# Mutating a nanobody against an AB hydrolase-1 domain protein

The target, an AB hydrolase-1 domain-containing protein from Candidatus Roizmanbacteria (possibly just one domain of it): MDIKFKEVNGVKIAYKDVGNGQPLFCLPPYPSSSTAFVPCIKYSIRRKAKIRFIALDLPGFGGYSSLPKDNFTLEEFIKTIEDFILSFKF

The starting binder, a 126-residue nanobody: EVQLLESGGGLVQAGDSLRLSCAASGRTSSIYIMGWFRQAPGKEREFVAAIFWITGRAYYADSVKGRFTISRDNAKNTVYLQMNSLKPEDTAIYYCAALVDYMVFSIWREESYDYWGQGTQVTVSS

This is the structural model for those sequences.
């Protein structure tokens, strides 16, 4: 699966965007990565499900998403995830 | 458990405004997103608007953008839908919904919402 990147308010977010159909956001449980969803995504694609999976690496996790500063607050973390979600147009 | 109660529905004329309210009670600290859906007679329930509970960030269906505004009052655990420039095609039962399970979800799909109100009727006459 190809890793994609989107910058949201100065935070670089790595994500996977795989499949066709209804978009479904996958937020890995802290502190894991979007790789946790890969088996489910592969199964769904093999079954030809009409689902577009958007699975992100949370800021500072997964090895590819950035932390823009050392004192990144919980509020900034939540806002960044929400801004990422809202950056998609459907 | 989250309980949701809608209010503010009614009969209005085209061009009028109406404000819906949805009061949440129970385990409201678990709410991630609040949403409004609607169901017109003979149609499937459709997404209208959603708001992220903590930040107040909002998302709208294209059919209501610029006319409807979703907002929240954290002190009252209440979400609002301000509906302006109402059209007959806005006639529907309006449902409030709460999304709690956020690991895998879609903002606009009713299947992602865990708790639902009973609905409030909005009727827009020409």
């Amino acid at each position: 699966m190809d890793i994609k990147f989107k910058e949201v308010n100065g935070v670089k977010i790595a994500y996977k965007d795989v499949g066709n159909g209804q978009p479904l956001f996958c937020l890995p449980p802290y502190p894991s990565s979007s790789t946790a969803f890969v088996p489910c995504i592969k199964y769904s694609i093999r079954r030809k499900a009409k689902i577009r999976f958007i699975a992100l690496d949370l800021p500072g996790f997964g090895g590819y998403s950035s932390l823009p500063k050392d004192n990144f607050t919980l509020e900034e973390f939540i806002k960044t995830i929400e801004d990422f979600i809202l950056s998609f147009k459907f | 458990e989250v309980q949701l109660l809608e209010s503010g529905g009614g009969l209005v004329q085209a061009g009028d405004s109406l404000r819906l309210s949805c009061a949440a009670s129970g385990r409201t600290s678990s709410i991630y997103i609040m949403g409004w859906f609607r169901q017109a007679p003979g149609k499937e329930r459709e997404f209208v608007a959603a708001i992220f509970w903590i930040t107040g960030r909002a998302y709208y269906a294209d059919s209501v953008k610029g006319r409807f505004t979703i907002s929240r009052d954290n002190a009252k655990n209440t979400v609002y839908l301000q509906m302006n420039s109402l059209k007959p095609e806005d006639t529907a039962i309006y449902y409030c919904a709460a999304l709690v399970d956020y690991m895998v979800f879609s903002i606009w799909r009713e299947e992602s919402y865990d708790y639902w109100g009973q609905g409030t009727q909005v009727t827009v006459s020409s």

The site includes a target strand (L24, F25, C26), its flanking loops, and a helix carrying K79, E82, D83, I85 and L86. The binder's CDR3 lies along the strand, while CDR2 meets the helix. Numbering is sequential along each chain, not an antibody scheme. All structures here are computed, and every binding change reflects how a prediction model rates the interface, with nothing measured.

## Aromatic side chains at the strand and helix

Round 1 tries F105Y, which is predicted to impair binding. The binder's F105 forms a backbone hydrogen bond with target F25 and rests against F25 and L27. The tyrosine variant has no reliable pose, but a hydroxyl plausibly suits these nonpolar surroundings poorly.

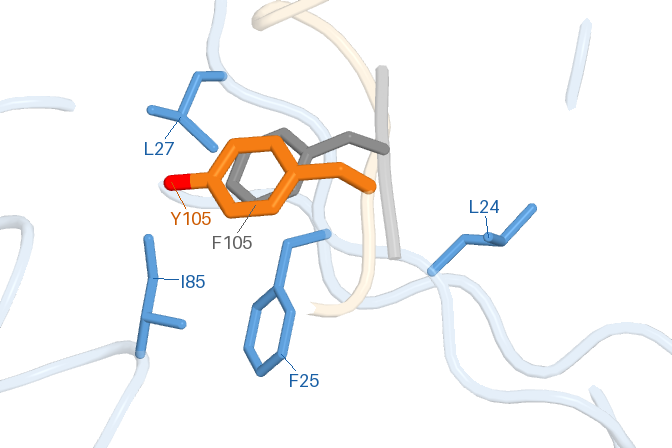
F105Y beside target F25, L27 and I85, with the old side chain gray, the new one orange and target residues blue. Only one of the repeated predictions is pictured each time, with dashes for its possible hydrogen bonds; some don't hold up in repeat predictions, and the text doesn't count them.

In round 2, F52Y is inferior by the score. F52 in CDR2 lies against target E82, I85 and L86, and the model cannot place the variant confidently. A largely hydrophobic spot on the helix may have little use for an added polar group.

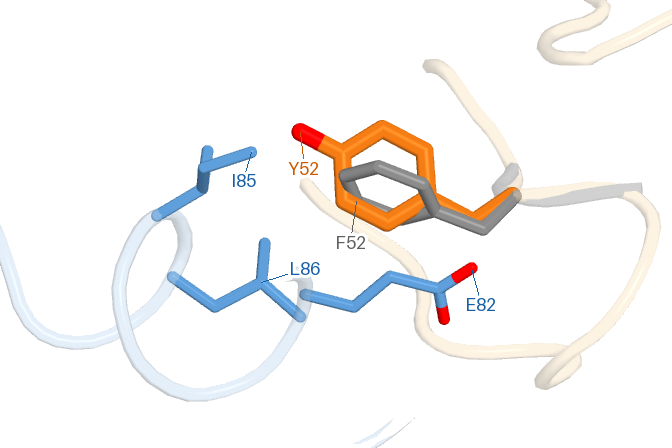
F52Y laid onto the earlier pose, near target E82, I85 and L86.

Round 3 makes Y102F, and predicted affinity rises. Either ring at this CDR3 position only grazes target L27, so the contacts do not explain the gain. The running best now carries F102.

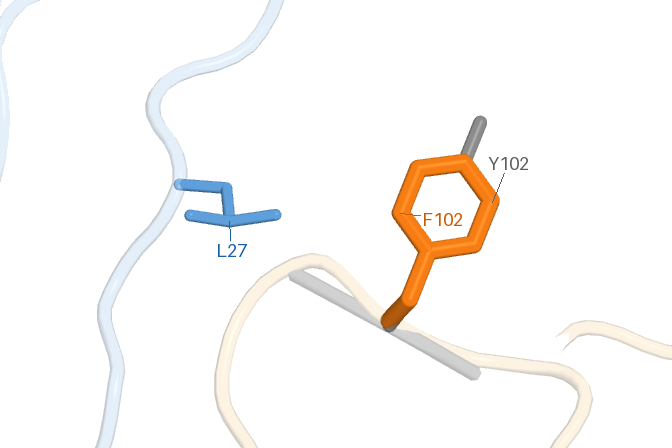
Y102F next to target L27.

## Around the Q22–P23 loop and neighboring patches

R109Y, in round 4, is predicted to be tolerated, with no real gain. The binder's arginine leans on target Q22, and tyrosine reaches P23 too. That extra contact with the loop earns nothing, and R109 stays.

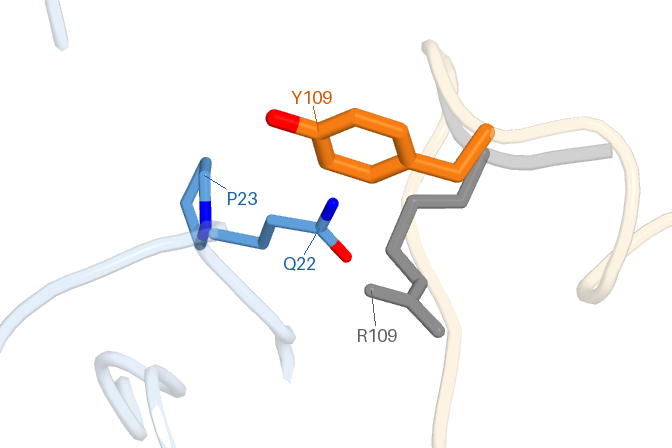
R109Y beside target Q22 and P23.

Round 5 tests F52N, which is strongly disfavored by the calculation. No dependable pose emerges. Asparagine is small and polar, so it probably cannot replace the ring's cover over target I85 and L86.

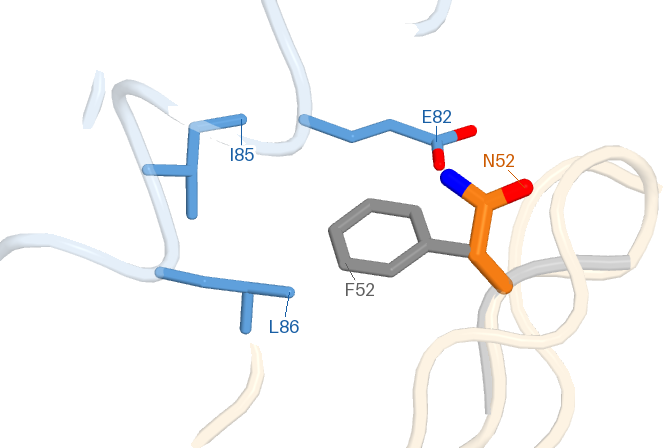
F52N placed on the earlier pose, with target E82, I85 and L86.

With R109T in round 6, predicted affinity holds steady. Threonine touches target Q22 just as arginine does, suggesting that neither length nor charge matters much here. The running best is unchanged.

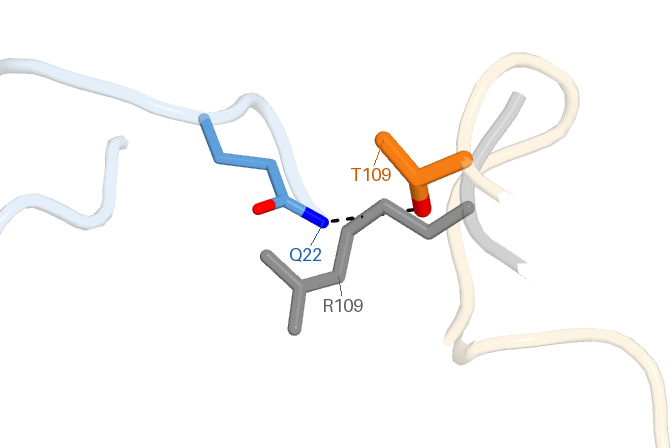
R109T next to target Q22.

Round 7 brings S106Q, and predicted affinity falls sharply. The CDR3 serine hydrogen-bonds to the backbone of target P23. Glutamine is longer and might fit poorly there, but without a trustworthy pose the cause remains open.

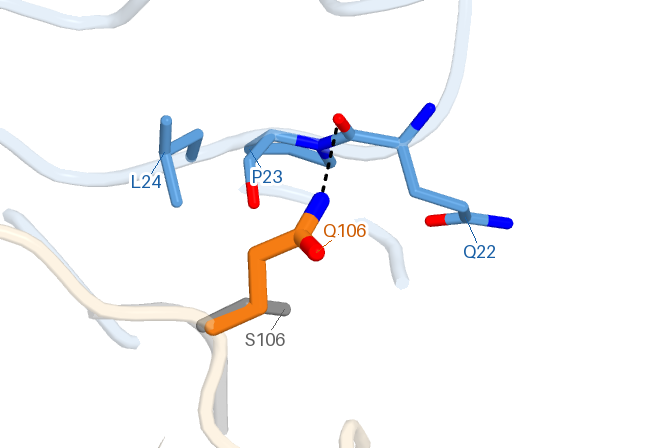
S106Q near target Q22, P23 and L24.

W108V, in round 8, is predicted to improve binding. Tryptophan contacts target P23, F25 and F90, whereas valine contacts Q22 and F90. The binder's Y59 and I107 now reach F90 as well, so removing bulk may let both CDRs settle around that ring. V108 joins the running best.

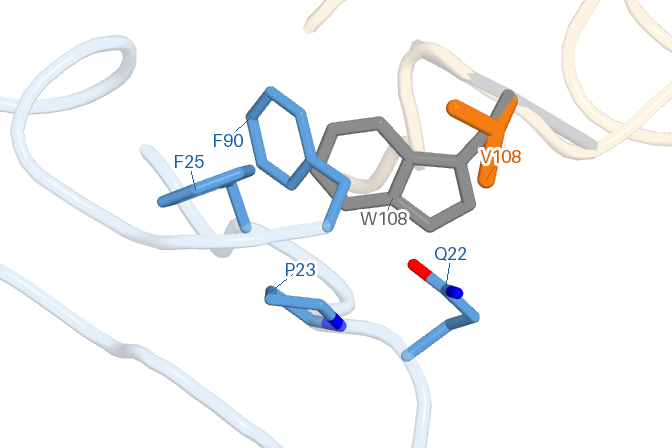
W108V among target Q22, P23, F25 and F90.

Round 9 tries the reversal F102Y, which is neutral by the score. Both residues again just brush target L27. F102 stays, although its earlier advantage evidently does not show up in this background.

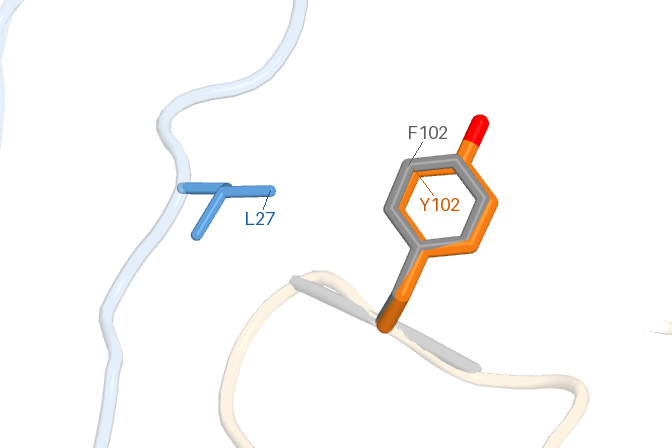
F102Y beside target L27.

## The helix face under CDR2

In round 10, Y59R leaves predicted affinity about level. Arginine keeps the tyrosine's contacts with target L86 and F90 and adds hydrogen bonds to the backbone of L86 and F88. Such bonds may do little more than replace those to water. Y59 is retained.

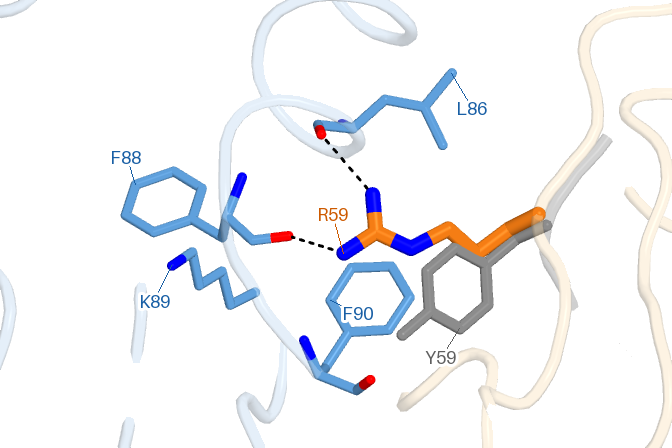
Y59R with target L86, F88, K89 and F90.

Round 11 makes T55W, which is predicted to be very damaging. The binder's threonine sits against target E82 and hydrogen-bonds to it. The variant's pose is uncertain, but losing that hydroxyl and forcing a large ring against the helix could both contribute.

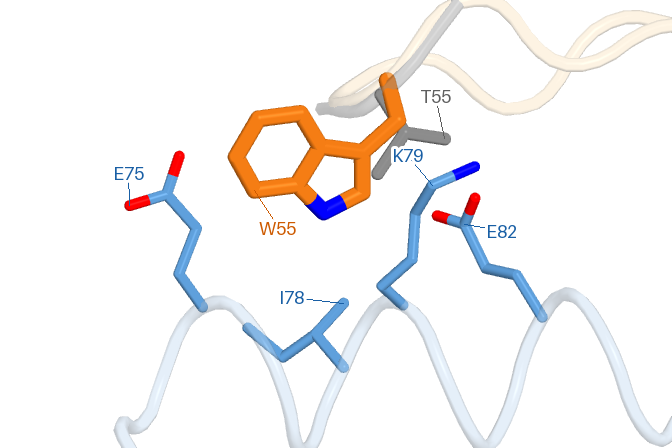
T55W near target E75, I78, K79 and E82.

R57N, in round 12, is neither favored nor disfavored by the calculation. Arginine forms a salt bridge with target D83 and touches L86, but also sits near the like charge of K79. Asparagine keeps L86 and hydrogen-bonds to D83, while binder F105 loses a contact with target I85. Giving up an attraction and a repulsion together may roughly cancel out. R57 stays.

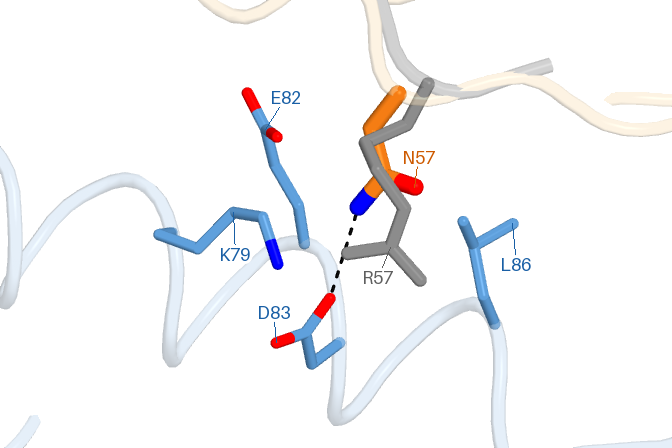
R57N among target K79, E82, D83 and L86.

## Hydrophobic surfaces on the strand and helices

Round 13 tests V104M, and it is superior by the score. Valine in CDR3 touches target L24, C26 and F37. Methionine keeps the latter two and trades L24 for F53, so its longer, flexible chain probably fills this nonpolar patch better. M104 is carried forward.

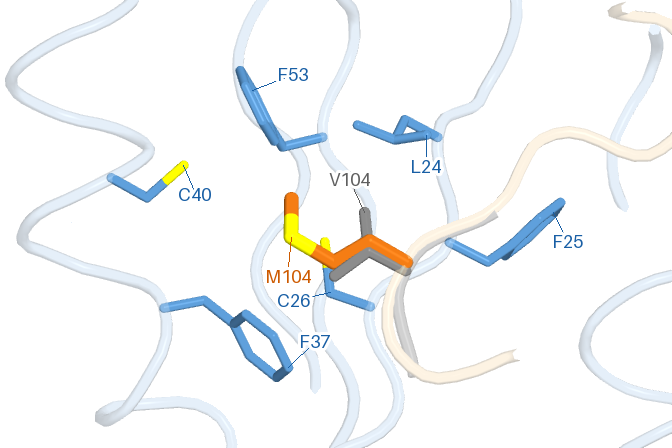
V104M with target L24, C26, F37 and F53.

R57L, in round 14, makes no appreciable difference to predicted binding. Leucine gives up the salt bridge to target D83 and lies against K79, E82 and L86. The binder's Y32 now touches and hydrogen-bonds to E82, and T55 meets K79. These contacts may offset the loss, and R57 remains.

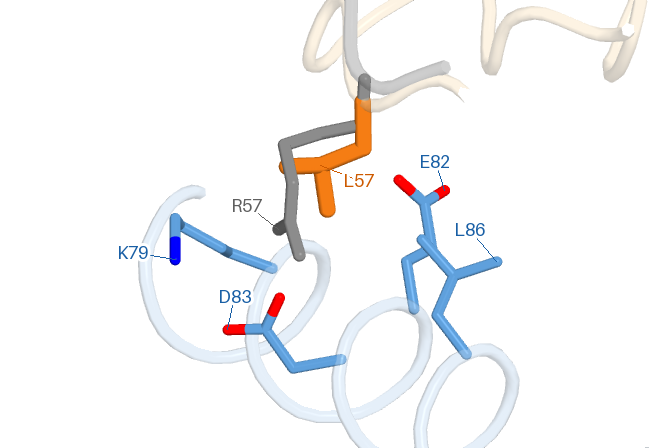
R57L beside target K79, E82, D83 and L86.

Round 15 introduces F102W, which is predicted to be tolerated. The larger ring makes real contact with target L27 and P29, but neighboring binder M103 loses target F37. One contact seems to be bought with another, so F102 stays.

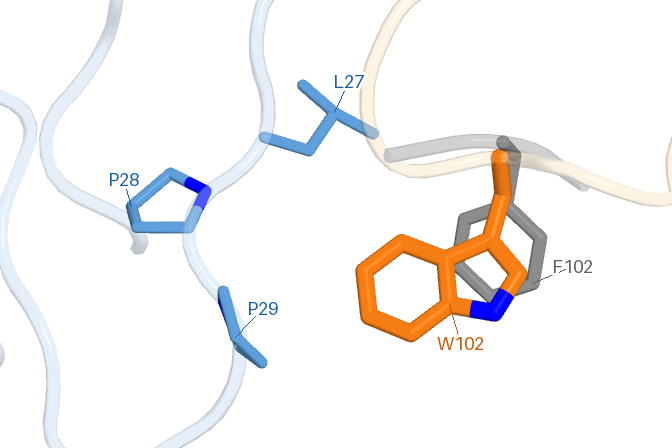
F102W near target L27, P28 and P29.

With F52K in round 16, predicted affinity falls steeply, and the model finds no convincing pose. Lysine might seem a partner for target E82, but it would also put a charge beside I85 and L86. Like tyrosine and asparagine, it brings polarity to a spot that appears to prefer a plain hydrophobic ring.

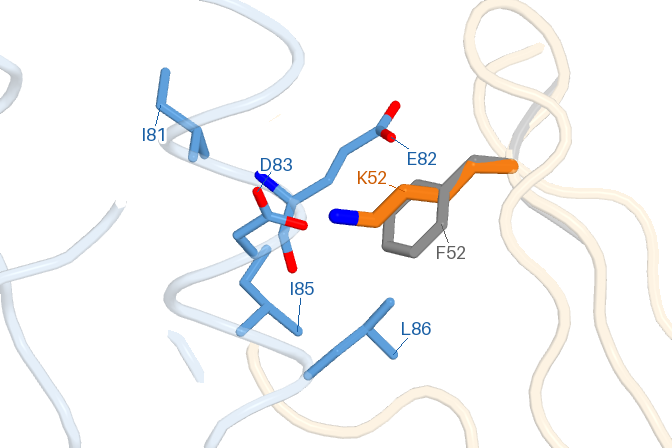
F52K overlaid on the earlier pose, with target E82, D83, I85 and L86.

F105I, in round 17, is disfavored by the calculation. The backbone bond to target F25 and the contact with L27 survive, but side-chain packing against F25 and I85 goes. Elsewhere, binder F52 loses I85, M103 loses F37 and M104 swaps F53 for L24, while R109 picks up Q22. Together with the tyrosine result, this suggests that the position needs both the shape and the nonpolar character of phenylalanine.

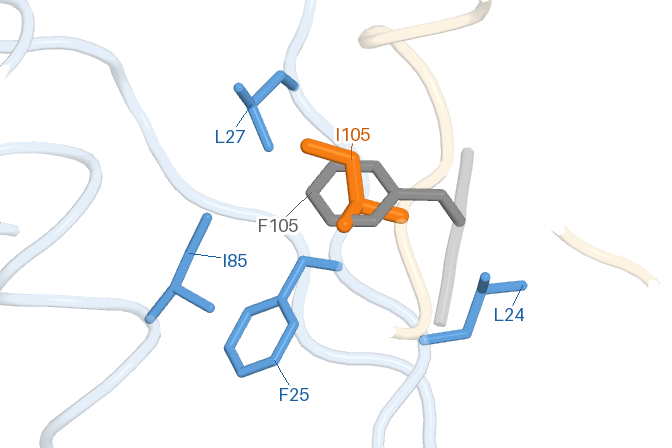
F105I among target L24, F25, L27 and I85.

Round 18 makes S106Y, which is predicted to be advantageous. The serine's hydrogen bond to target P23 gives way to a ring lying against Q22, P23 and L24, and binder M104 gains L24 too. That bond is therefore dispensable, and size alone is unlikely to explain the glutamine result, though the background has since changed. A flat ring probably covers this surface better than a flexible amide. Y106 enters the running best.

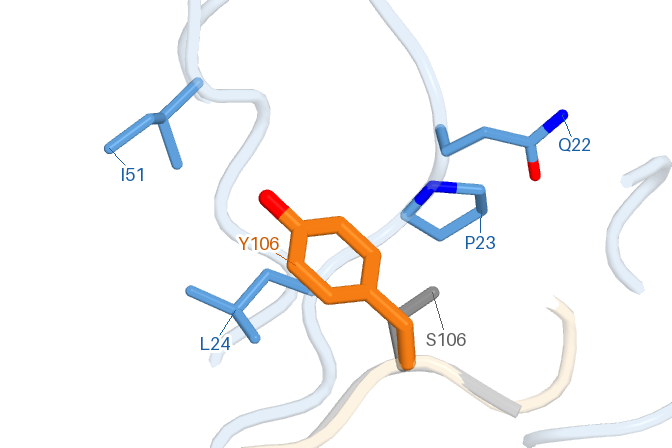
S106Y beside target Q22, P23, L24 and I51.

In round 19, I107M is about equal by the score. This CDR3 side chain keeps target F90 and moves from I85 to L86, exchanging one hydrophobic neighbor for another. I107 stays.

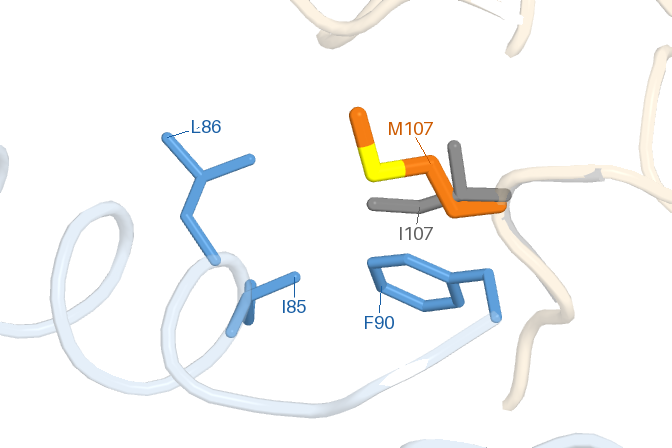
I107M with target I85, L86 and F90.

## The whole interface

The overall best design carries Y102F + V104M + S106Y + W108V, all in CDR3. It is predicted to bind far better than the start, and its interface is modelled with confidence.

Its sequence: EVQLLESGGGLVQAGDSLRLSCAASGRTSSIYIMGWFRQAPGKEREFVAAIFWITGRAYYADSVKGRFTISRDNAKNTVYLQMNSLKPEDTAIYYCAALVDFMMFYIVREESYDYWGQGTQVTVSS

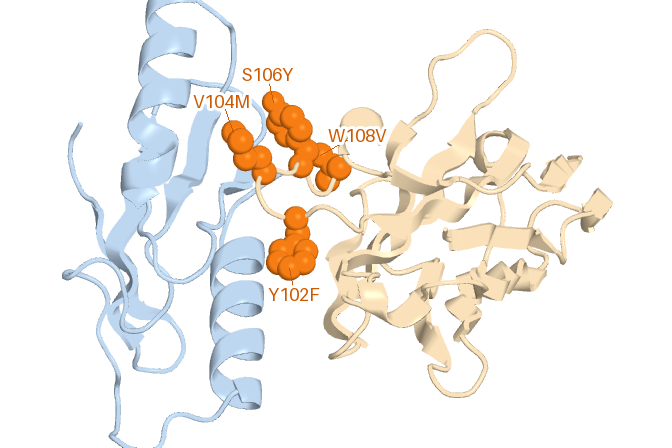
The final complex, with the target pale blue, the binder pale orange and the changed side chains as orange spheres.

The predictions favor a binder that pairs with the target's strand and covers the hydrophobic surface around it. The backbones of binder M103 and F105 hydrogen-bond to target L27 and F25. Position 105 does best with phenylalanine, 104 with a long nonpolar chain reaching target F37 and F53, and 106 with an aromatic ring over Q22, P23 and L24. Around target F90, the calculation favors compact valine over tryptophan at 108 and accepts either isoleucine or methionine at 107.

On the helix, it favors phenylalanine at 52 against target I85 and L86, and the small hydrogen-bonding threonine at 55 against E82. Binder positions 57, 59 and 109 tolerate quite different side chains, and the preference for phenylalanine at 102 is not consistent.

The changes to avoid, by these predictions, are polar or charged groups at 52, tyrosine or isoleucine at 105, tryptophan at 55 and glutamine at 106. Extra hydrogen bonds along the helix bring no computed gain, while the improvements that the contacts can explain point to a better packing fit in CDR3.